# Minibinder variants against ureidoglycolate hydrolase

The target is a bacterial ureidoglycolate hydrolase, or possibly one domain of it: MPKMTTQPAGTGRHVTVHATRLTAEAFQPYGRVISTARADLTRKDGDFTARLHVSHRVPAVIENINRHMDHSQLFIPLGGAPVVIVVAPPDQPMDGFDPSTIVAFVADGTQAFTFDAGTWHIEPRALVSDTCNLINVQTRGYERHTELIRFAEHHVNVALTIDVAGL

The starting design is a 66-residue minibinder: HKVKLVRVVIVKYKKDGEEWYLPVVIYKDEDGKLWVKLKTINDADLIEDVIKEYAAIKDIDDKDNN

Computed backbone of the complex, before any changes:
Amino acid sequence: MPKMTTQPAGTGRHVTVHATRLTAEAFQPYGRVISTARADLTRKDGDFTARLHVSHRVPAVIENINRHMDHSQLFIPLGGAPVVIVVAPPDQPMDGFDPSTIVAFVADGTQAFTFDAGTWHIEPRALVSDTCNLINVQTRGYERHTELIRFAEHHVNVALTIDVAGL
Amino acid sequence: HKVKLVRVVIVKYKKDGEEWYLPVVIYKDEDGKLWVKLKTINDADLIEDVIKEYAAIKDIDDKDNN
Repeated sequence: MPKMTTQPAGTGRHVTVHATRLTAEAFQPYGRVISTARADLTRKDGDFTARLHVSHRVPAVIENINRHMDHSQLFIPLGGAPVVIVVAPPDQPMDGFDPSTIVAFVADGTQAFTFDAGTWHIEPRALVSDTCNLINVQTRGYERHTELIRFAEHHVNVALTIDVAGL
Repeated sequence: HKVKLVRVVIVKYKKDGEEWYLPVVIYKDEDGKLWVKLKTINDADLIEDVIKEYAAIKDIDDKDNN
């Protein structure tokens, strides 16, 4: 019987991301962990502003990831609740993005952190509670300079696993 | 709204070859709601004065959301 050459329906790429504890050293490719009262940010255009952001519990499946090529971004978690940070290196291209480069971190909610300009990320998400509060510092009009990847459009499924016992 | 200071973060960035500063001052009111004040500064000598001024704030109006 001849061997049938087909691409199975629904074939796609499945990636599982395992979160680890946030440390400044491990985070260095993506941004800075802010251990002092000072945060160094960069921008091409626009003025920095700050907004209160209410974020929701982290989903088990990450649907998209984005980046801002023209500025770095600061998040200040408030209230001490743990947050989940999902990033990929800024050298990953929009076309040909490798989802195996996605990493995740858990922060204990006391540390502010930055994403370098071009770092792929999702908004930081609550780990334990239904919501968490953060101050989001980025430039006005950031939407015009945002690159977005929707994983379903690329036949990619990104699952997130968080081992609470190891955190 | 009556508020208490929660946190201060000083943002530093470059604009047209000059250093600029953005003190971000965060407060919490009696209901647990968070408030933010900030001011863009081109002169490092003003940072301490701005932080001192903002740290002395004990009441924030809904319309005074700088």

All structures and binding outcomes here are computed predictions, and none has been tested by experiment.

Trial 1. I10A and Y13N shrink two side chains in the binder's first strand. Their contacts are unknown, since the starting design cannot be placed reliably on the target. The pair is predicted to make the binder less potent than the start. The variant has no reliable placement either, so contacts cannot explain the loss, and neither change can be blamed alone.

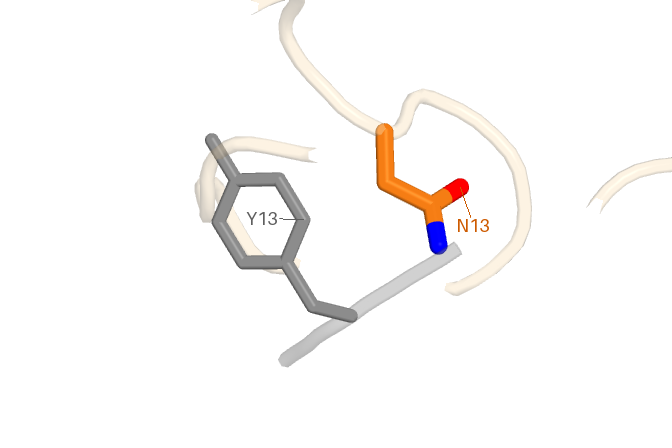
The site of Y13N, with the old binder laid onto the new pose, shows the old side chain in gray and the new in orange, while target residues, blue in close-ups, are too distant to be drawn. Only one of the repeated predictions is pictured each time, with dashes for its possible hydrogen bonds; a bond that most other predictions lack is treated as absent in the text.

Trial 2. K14E reverses a charge in the first strand of the starting design, where Lys14 has no known contacts. Modeling suggests that the binder gains affinity, and this variant becomes the running best. It now has a well-defined position, with the backbone of Glu14 hydrogen-bonded to target Arg43. That bond does not require glutamate, so the benefit may come from reducing positive charge near an arginine-bearing surface.

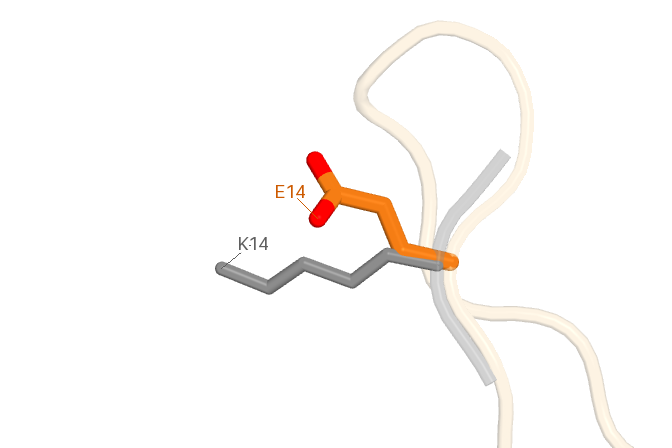
The site of K14E is shown, with no target residue near enough to draw.

Trial 3. I10V trims binder Ile10, which lies against target Arg38 and forms backbone hydrogen bonds with target Ala37 and Ala39. The predicted call is much weaker binding. The variant no longer docks convincingly. Valine suits strands and could make the same backbone bonds, so the pairing may need support from a larger side chain.

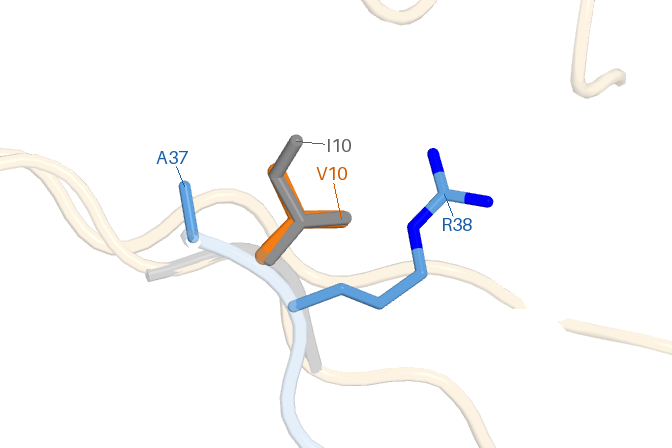
I10V is shown beside target Ala37 and Arg38.

Trial 4. V11R and K15D replace binder Val11, which touches target Leu41, and binder Lys15, which rests on target Arg43 and forms a salt bridge with target Asp47. Together they are expected to leave the binder far less potent than the running best. No dependable binding mode emerges. Arginine probably fits poorly on a hydrophobic patch, and aspartate may repel Asp47, but the trial does not separate these effects.

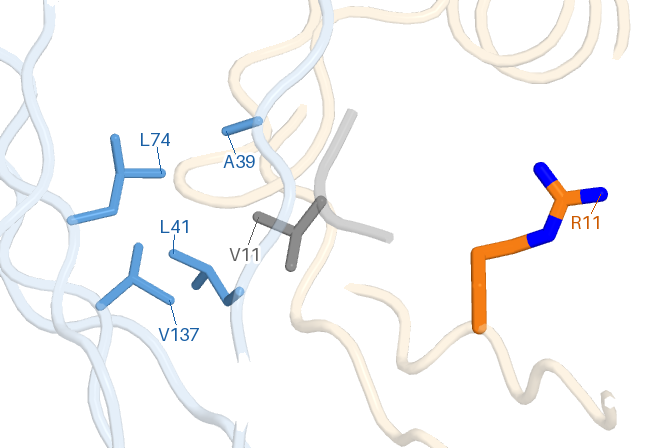
V11R is shown with target Ala39, Leu41, Leu74 and Val137, with the variant laid onto the earlier design's pose.

Trial 5. L38M changes a residue in the binder's third strand that contacts target Ala50. In the model, the binder retains about the same affinity, and the change is not kept. Met38 touches target Thr49 as well as Ala50. Binder Leu22, Val24 and Leu34 gain contacts with target Thr49, Ala50 and Leu52, respectively, while binder Arg7 loses a hydrogen bond to the backbone of target Thr110. These shifts may roughly cancel.

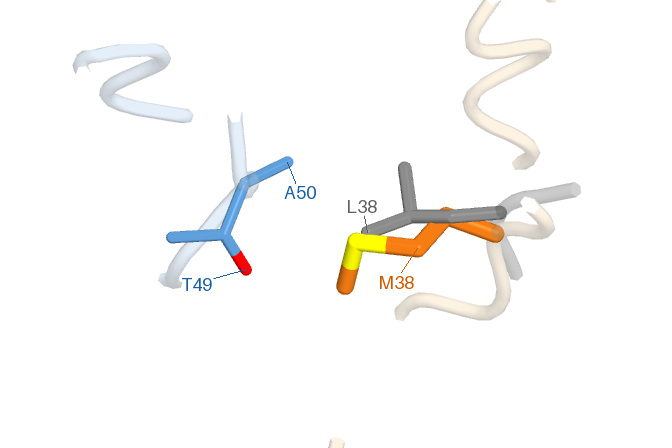
L38M is shown beside target Thr49 and Ala50.

Trial 6. I10E and Y13G alter binder Ile10, which runs along target Ala37, Arg38 and Ala39, and binder Tyr13, which lies against target Arg43 and Phe48. The prediction is a large drop in binding. The variant's position becomes uncertain. Glycine removes the ring and tends to destabilize strands, while glutamate offers less hydrophobic surface than isoleucine, so either could be responsible.

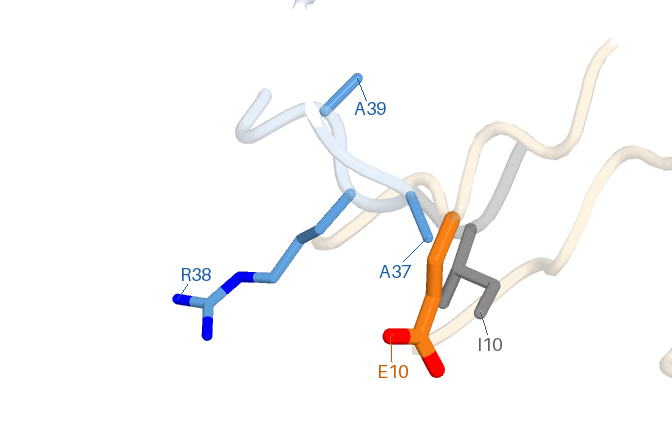
I10E is shown with target Ala37, Arg38 and Ala39.

Trial 7. K15A removes the binder side chain that reaches along target Arg43 and pairs with target Asp47. This is predicted to make the binder less potent than the running best. The complex is no longer well defined, plausibly because alanine has neither the reach nor the charge for the salt bridge.

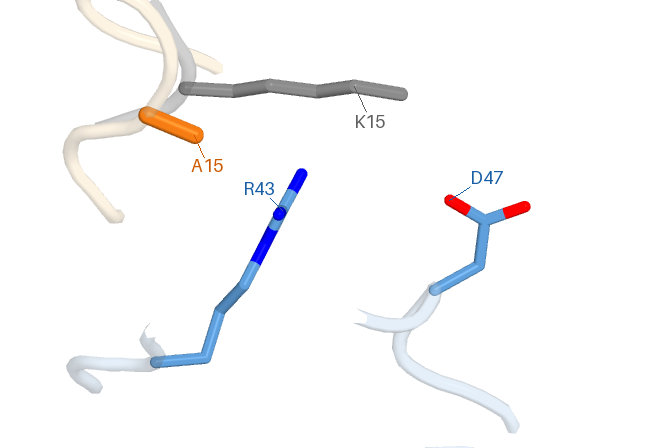
K15A is shown beside target Arg43 and Asp47.

Trial 8. V9L and V11W enlarge two binder valines that contact target Ile76 and Leu41, respectively. Modeling suggests that the binder loses much of its affinity. It finds no reliable seat on the target. Extra bulk, particularly from tryptophan, may push the paired strands apart, although neither change is tested alone.

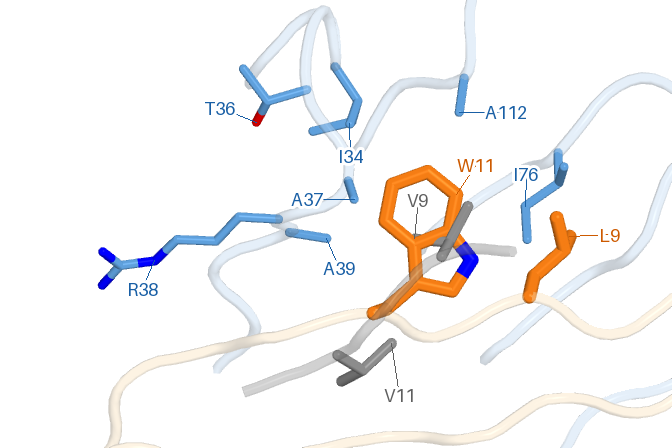
V11W and V9L are shown among target Ile34, Thr36, Ala37, Arg38, Ala39, Ile76 and Ala112.

Trial 9. K15T puts a short, branched residue in place of the binder lysine that meets target Arg43 and Asp47. The computed result is sharply reduced binding. The placement is too uncertain to assign contacts. Threonine generally favors strands, which points to the lost charge and length as the likelier cause.

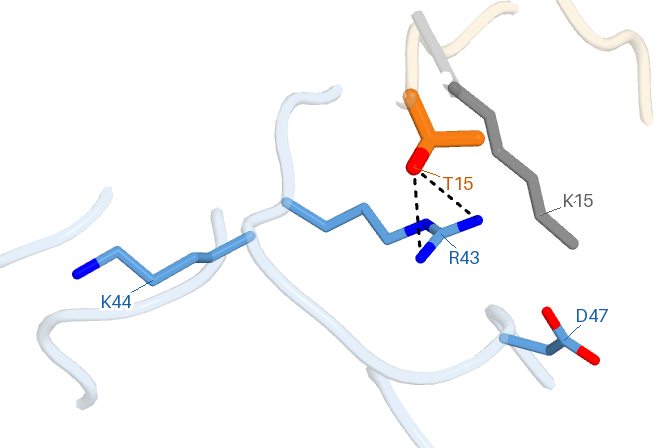
K15T is shown with target Arg43, Lys44 and Asp47.

Trial 10. K15N swaps the same binder lysine, the partner of target Arg43 and Asp47, for a neutral amide. The change is expected to render the binder far less potent than the running best. Docking is again unreliable, suggesting that polarity alone cannot replace the salt bridge. The contacts do not explain why asparagine and threonine fare worse than alanine.

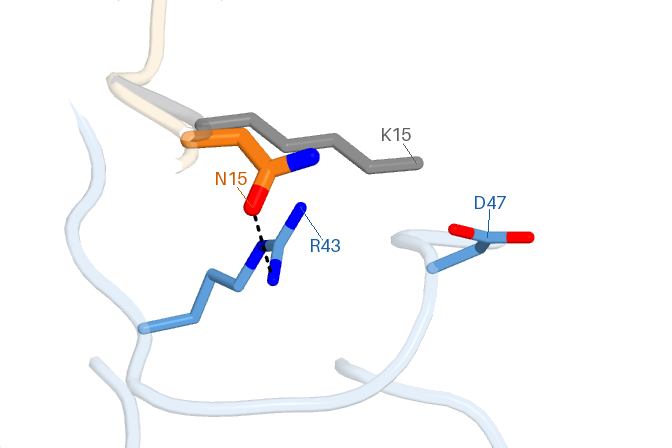
K15N is shown beside target Arg43 and Asp47.

Trial 11. Y13I replaces the binder ring that rests on target Arg43 and Phe48 with a branched aliphatic group. Modeling indicates a large loss of affinity. No clear bound arrangement remains. A flat aromatic ring can pack against both arginine and phenylalanine, and isoleucine is probably a poor substitute despite being hydrophobic.

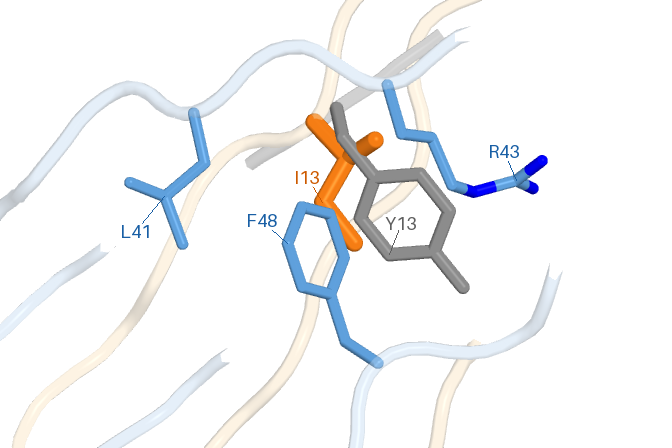
Y13I is shown with target Leu41, Arg43 and Phe48.

Trial 12. L34Y changes a leucine in the binder's third strand that touches target Leu78. The predicted call is much stronger binding, and L34Y joins K14E in the running best. Tyr34 keeps that contact, reaches target Leu52 and Asn133, and hydrogen-bonds to the backbone of target Gly79. Binder Val24 now meets target Ala50, while binder Val36 and Leu38 ease away from target Ile135 and Ala50. The gain likely comes from a ring that covers more surface and a hydroxyl that can anchor it to the neighboring loop.

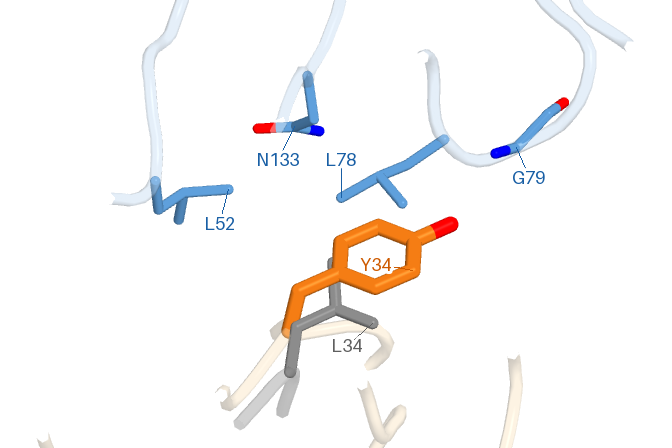
L34Y is shown among target Leu52, Leu78, Gly79 and Asn133.

Trial 13. V24W enlarges the residue in the binder's second strand that sits against target Ala50. It is predicted to leave the binder far less potent than the running best. The variant cannot be positioned with confidence, probably because tryptophan is too large for a spot where the two surfaces already meet.

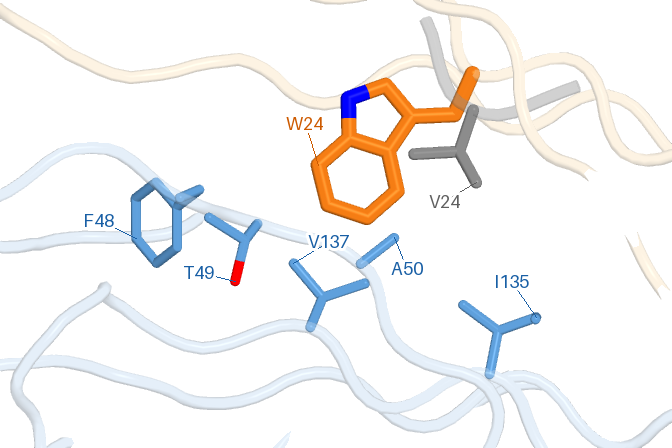
V24W is shown with target Phe48, Thr49, Ala50, Ile135 and Val137.

Trial 14. Y13I is now made in the binder carrying Tyr34, where Tyr13 still contacts target Arg43 and Phe48. Modeled affinity falls steeply. As in trial 11, there is no dependable complex, so the added third-strand contacts apparently cannot make up for the missing ring.

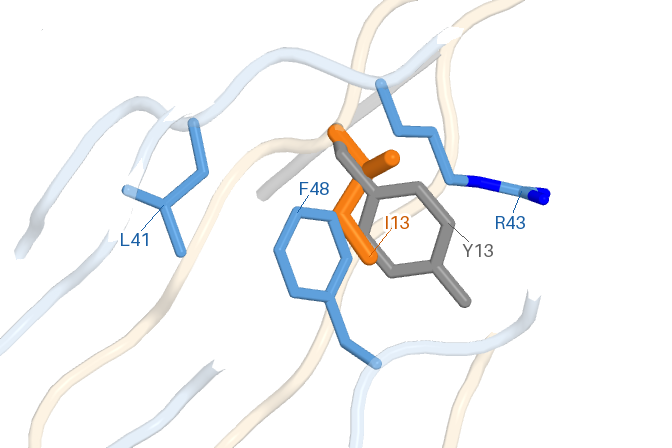
Y13I in the Tyr34 binder is shown with target Leu41, Arg43 and Phe48.

Trial 15. Y13V puts a smaller branched residue at the binder position facing target Arg43 and Phe48. The prediction is greatly reduced binding. Val13 still touches both, but binder Glu14 loses its backbone bond to Arg43. Binder Lys15 loses its salt bridge with target Asp47 and sits near the like charge of Arg43. The tyrosine may therefore hold that arginine in a position that suits the neighboring interactions.

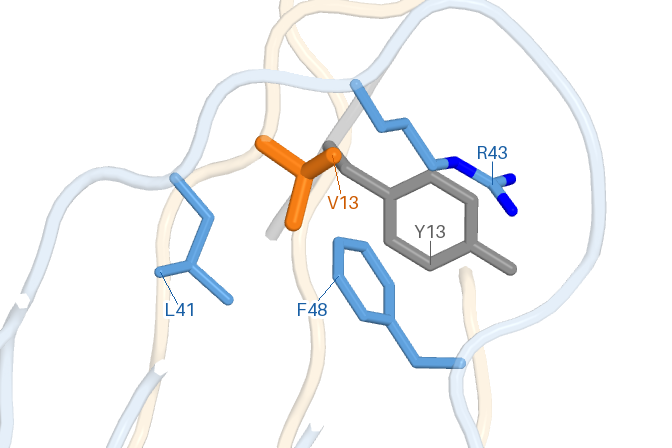
Y13V is shown with target Leu41, Arg43 and Phe48.

Trial 16. K12V and L38T are made together. Binder Lys12 forms backbone bonds with target Ala39 and Leu41 and lies near the positive charge of target Arg38, while binder Leu38 only grazes target Thr49 and Ala50. The pair is predicted to make the binder more potent, and both changes enter the running best. Val12 keeps the backbone bonds and packs against Arg38, while Thr38 just brushes Ala50. Binder Glu19 gains a salt bridge with Arg38, and binder Val36 regains contact with target Ile135. Relief of charge repulsion is a plausible reason, but neither change is isolated.

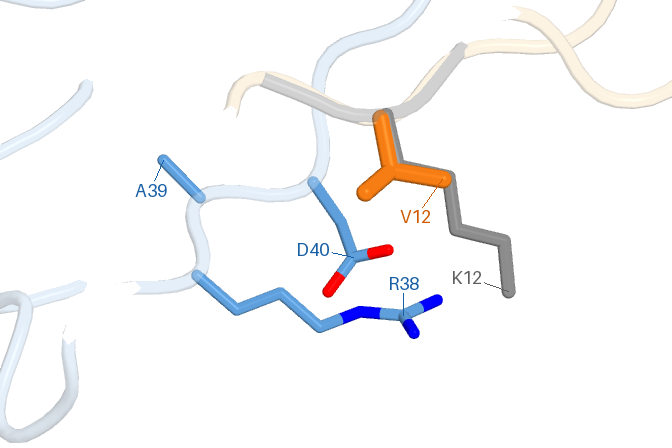
K12V is shown beside target Arg38, Ala39 and Asp40.

Trial 17. Y13R places a positive charge where binder Tyr13 meets target Arg43 and Phe48. Modeling suggests a severe loss of affinity. Arg13 touches both residues but brings its charge close to Arg43. Binder Glu14 loses its backbone bond, and binder Lys15 loses its packing on Arg43 and its salt bridge with target Asp47, ending up near the charge of Arg43. The disruption resembles that with valine, so loss of the ring probably matters alongside the repulsion.

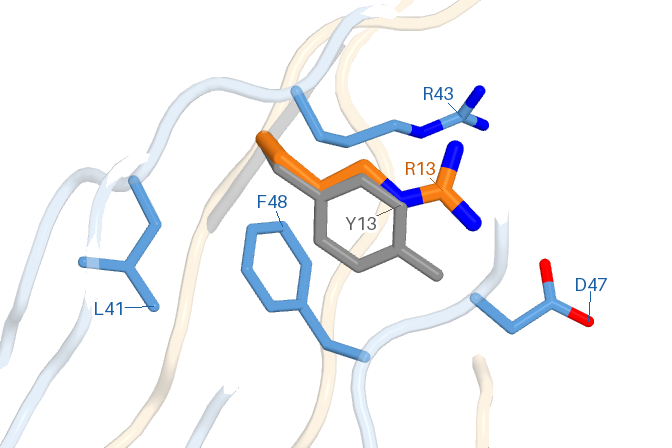
Y13R is shown with target Leu41, Arg43, Asp47 and Phe48.

Trial 18. I10Y changes binder Ile10, which in the running best engages the target through backbone bonds with Ala37 and Ala39. The predicted call is essentially unchanged binding, so Ile10 stays. Tyr10 preserves those bonds and adds packing against target Ala37 and Arg38, but binder Glu19 loses its salt bridge with Arg38. The gain and loss may offset each other.

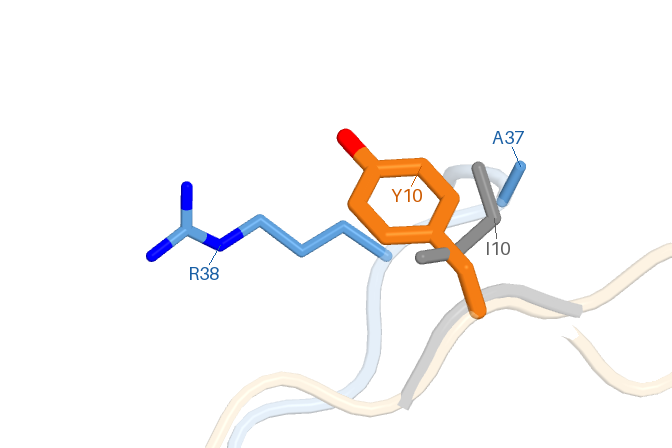
I10Y is shown beside target Ala37 and Arg38.

The best design overall carries K12V, K14E, L34Y and L38T, has a confidently modeled interface, and is predicted to bind far better than the start: HKVKLVRVVIVVYEKDGEEWYLPVVIYKDEDGKYWVKTKTINDADLIEDVIKEYAAIKDIDDKDNN

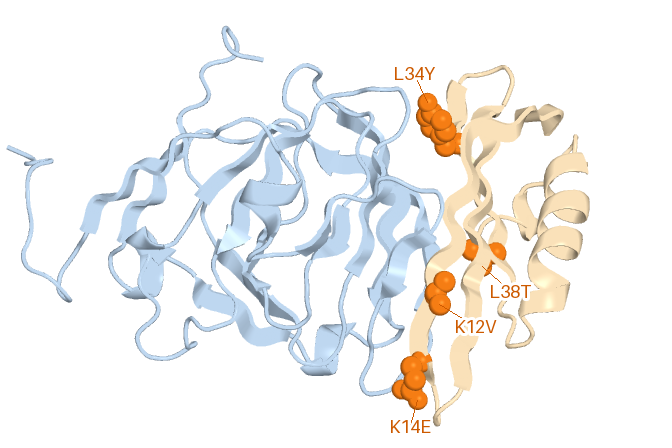
The final complex is shown with the target in pale blue, the binder in pale orange and the side chains that differ from the start as orange spheres.

The predictions favor a binder whose first strand pairs with target Ala37, Ala39 and Leu41 through the backbone at binder positions 10 and 12. Position 10 accepts isoleucine or tyrosine but fares badly with valine. Binder Val12 and Glu19 appear to suit target Arg38, although Val12 is tested only alongside Thr38. Further along, the models prefer an aromatic Tyr13 against target Arg43 and Phe48, glutamate over lysine at binder position 14, and a long, positive Lys15 to reach target Asp47.

On the hydrophobic surface, the best model places binder Arg7 and Val9 on target Ile76, binder Val11 on target Leu41, and binder Leu22 and Val24 on target Phe48 and Ala50. Binder Ile26 spans target Ile76, Leu78 and Ile135, and binder Val36 also meets Ile135. Tyrosine is strongly favored over leucine at binder position 34, where it combines packing with a hydrogen bond to target Gly79, while binder position 38 seems tolerant. The predictions argue against replacing binder Tyr13 or Lys15, putting tryptophan at position 24, and crowding target Arg38 or Arg43 with positive charge. Paired changes also suggest keeping binder positions 9 and 11 small and hydrophobic.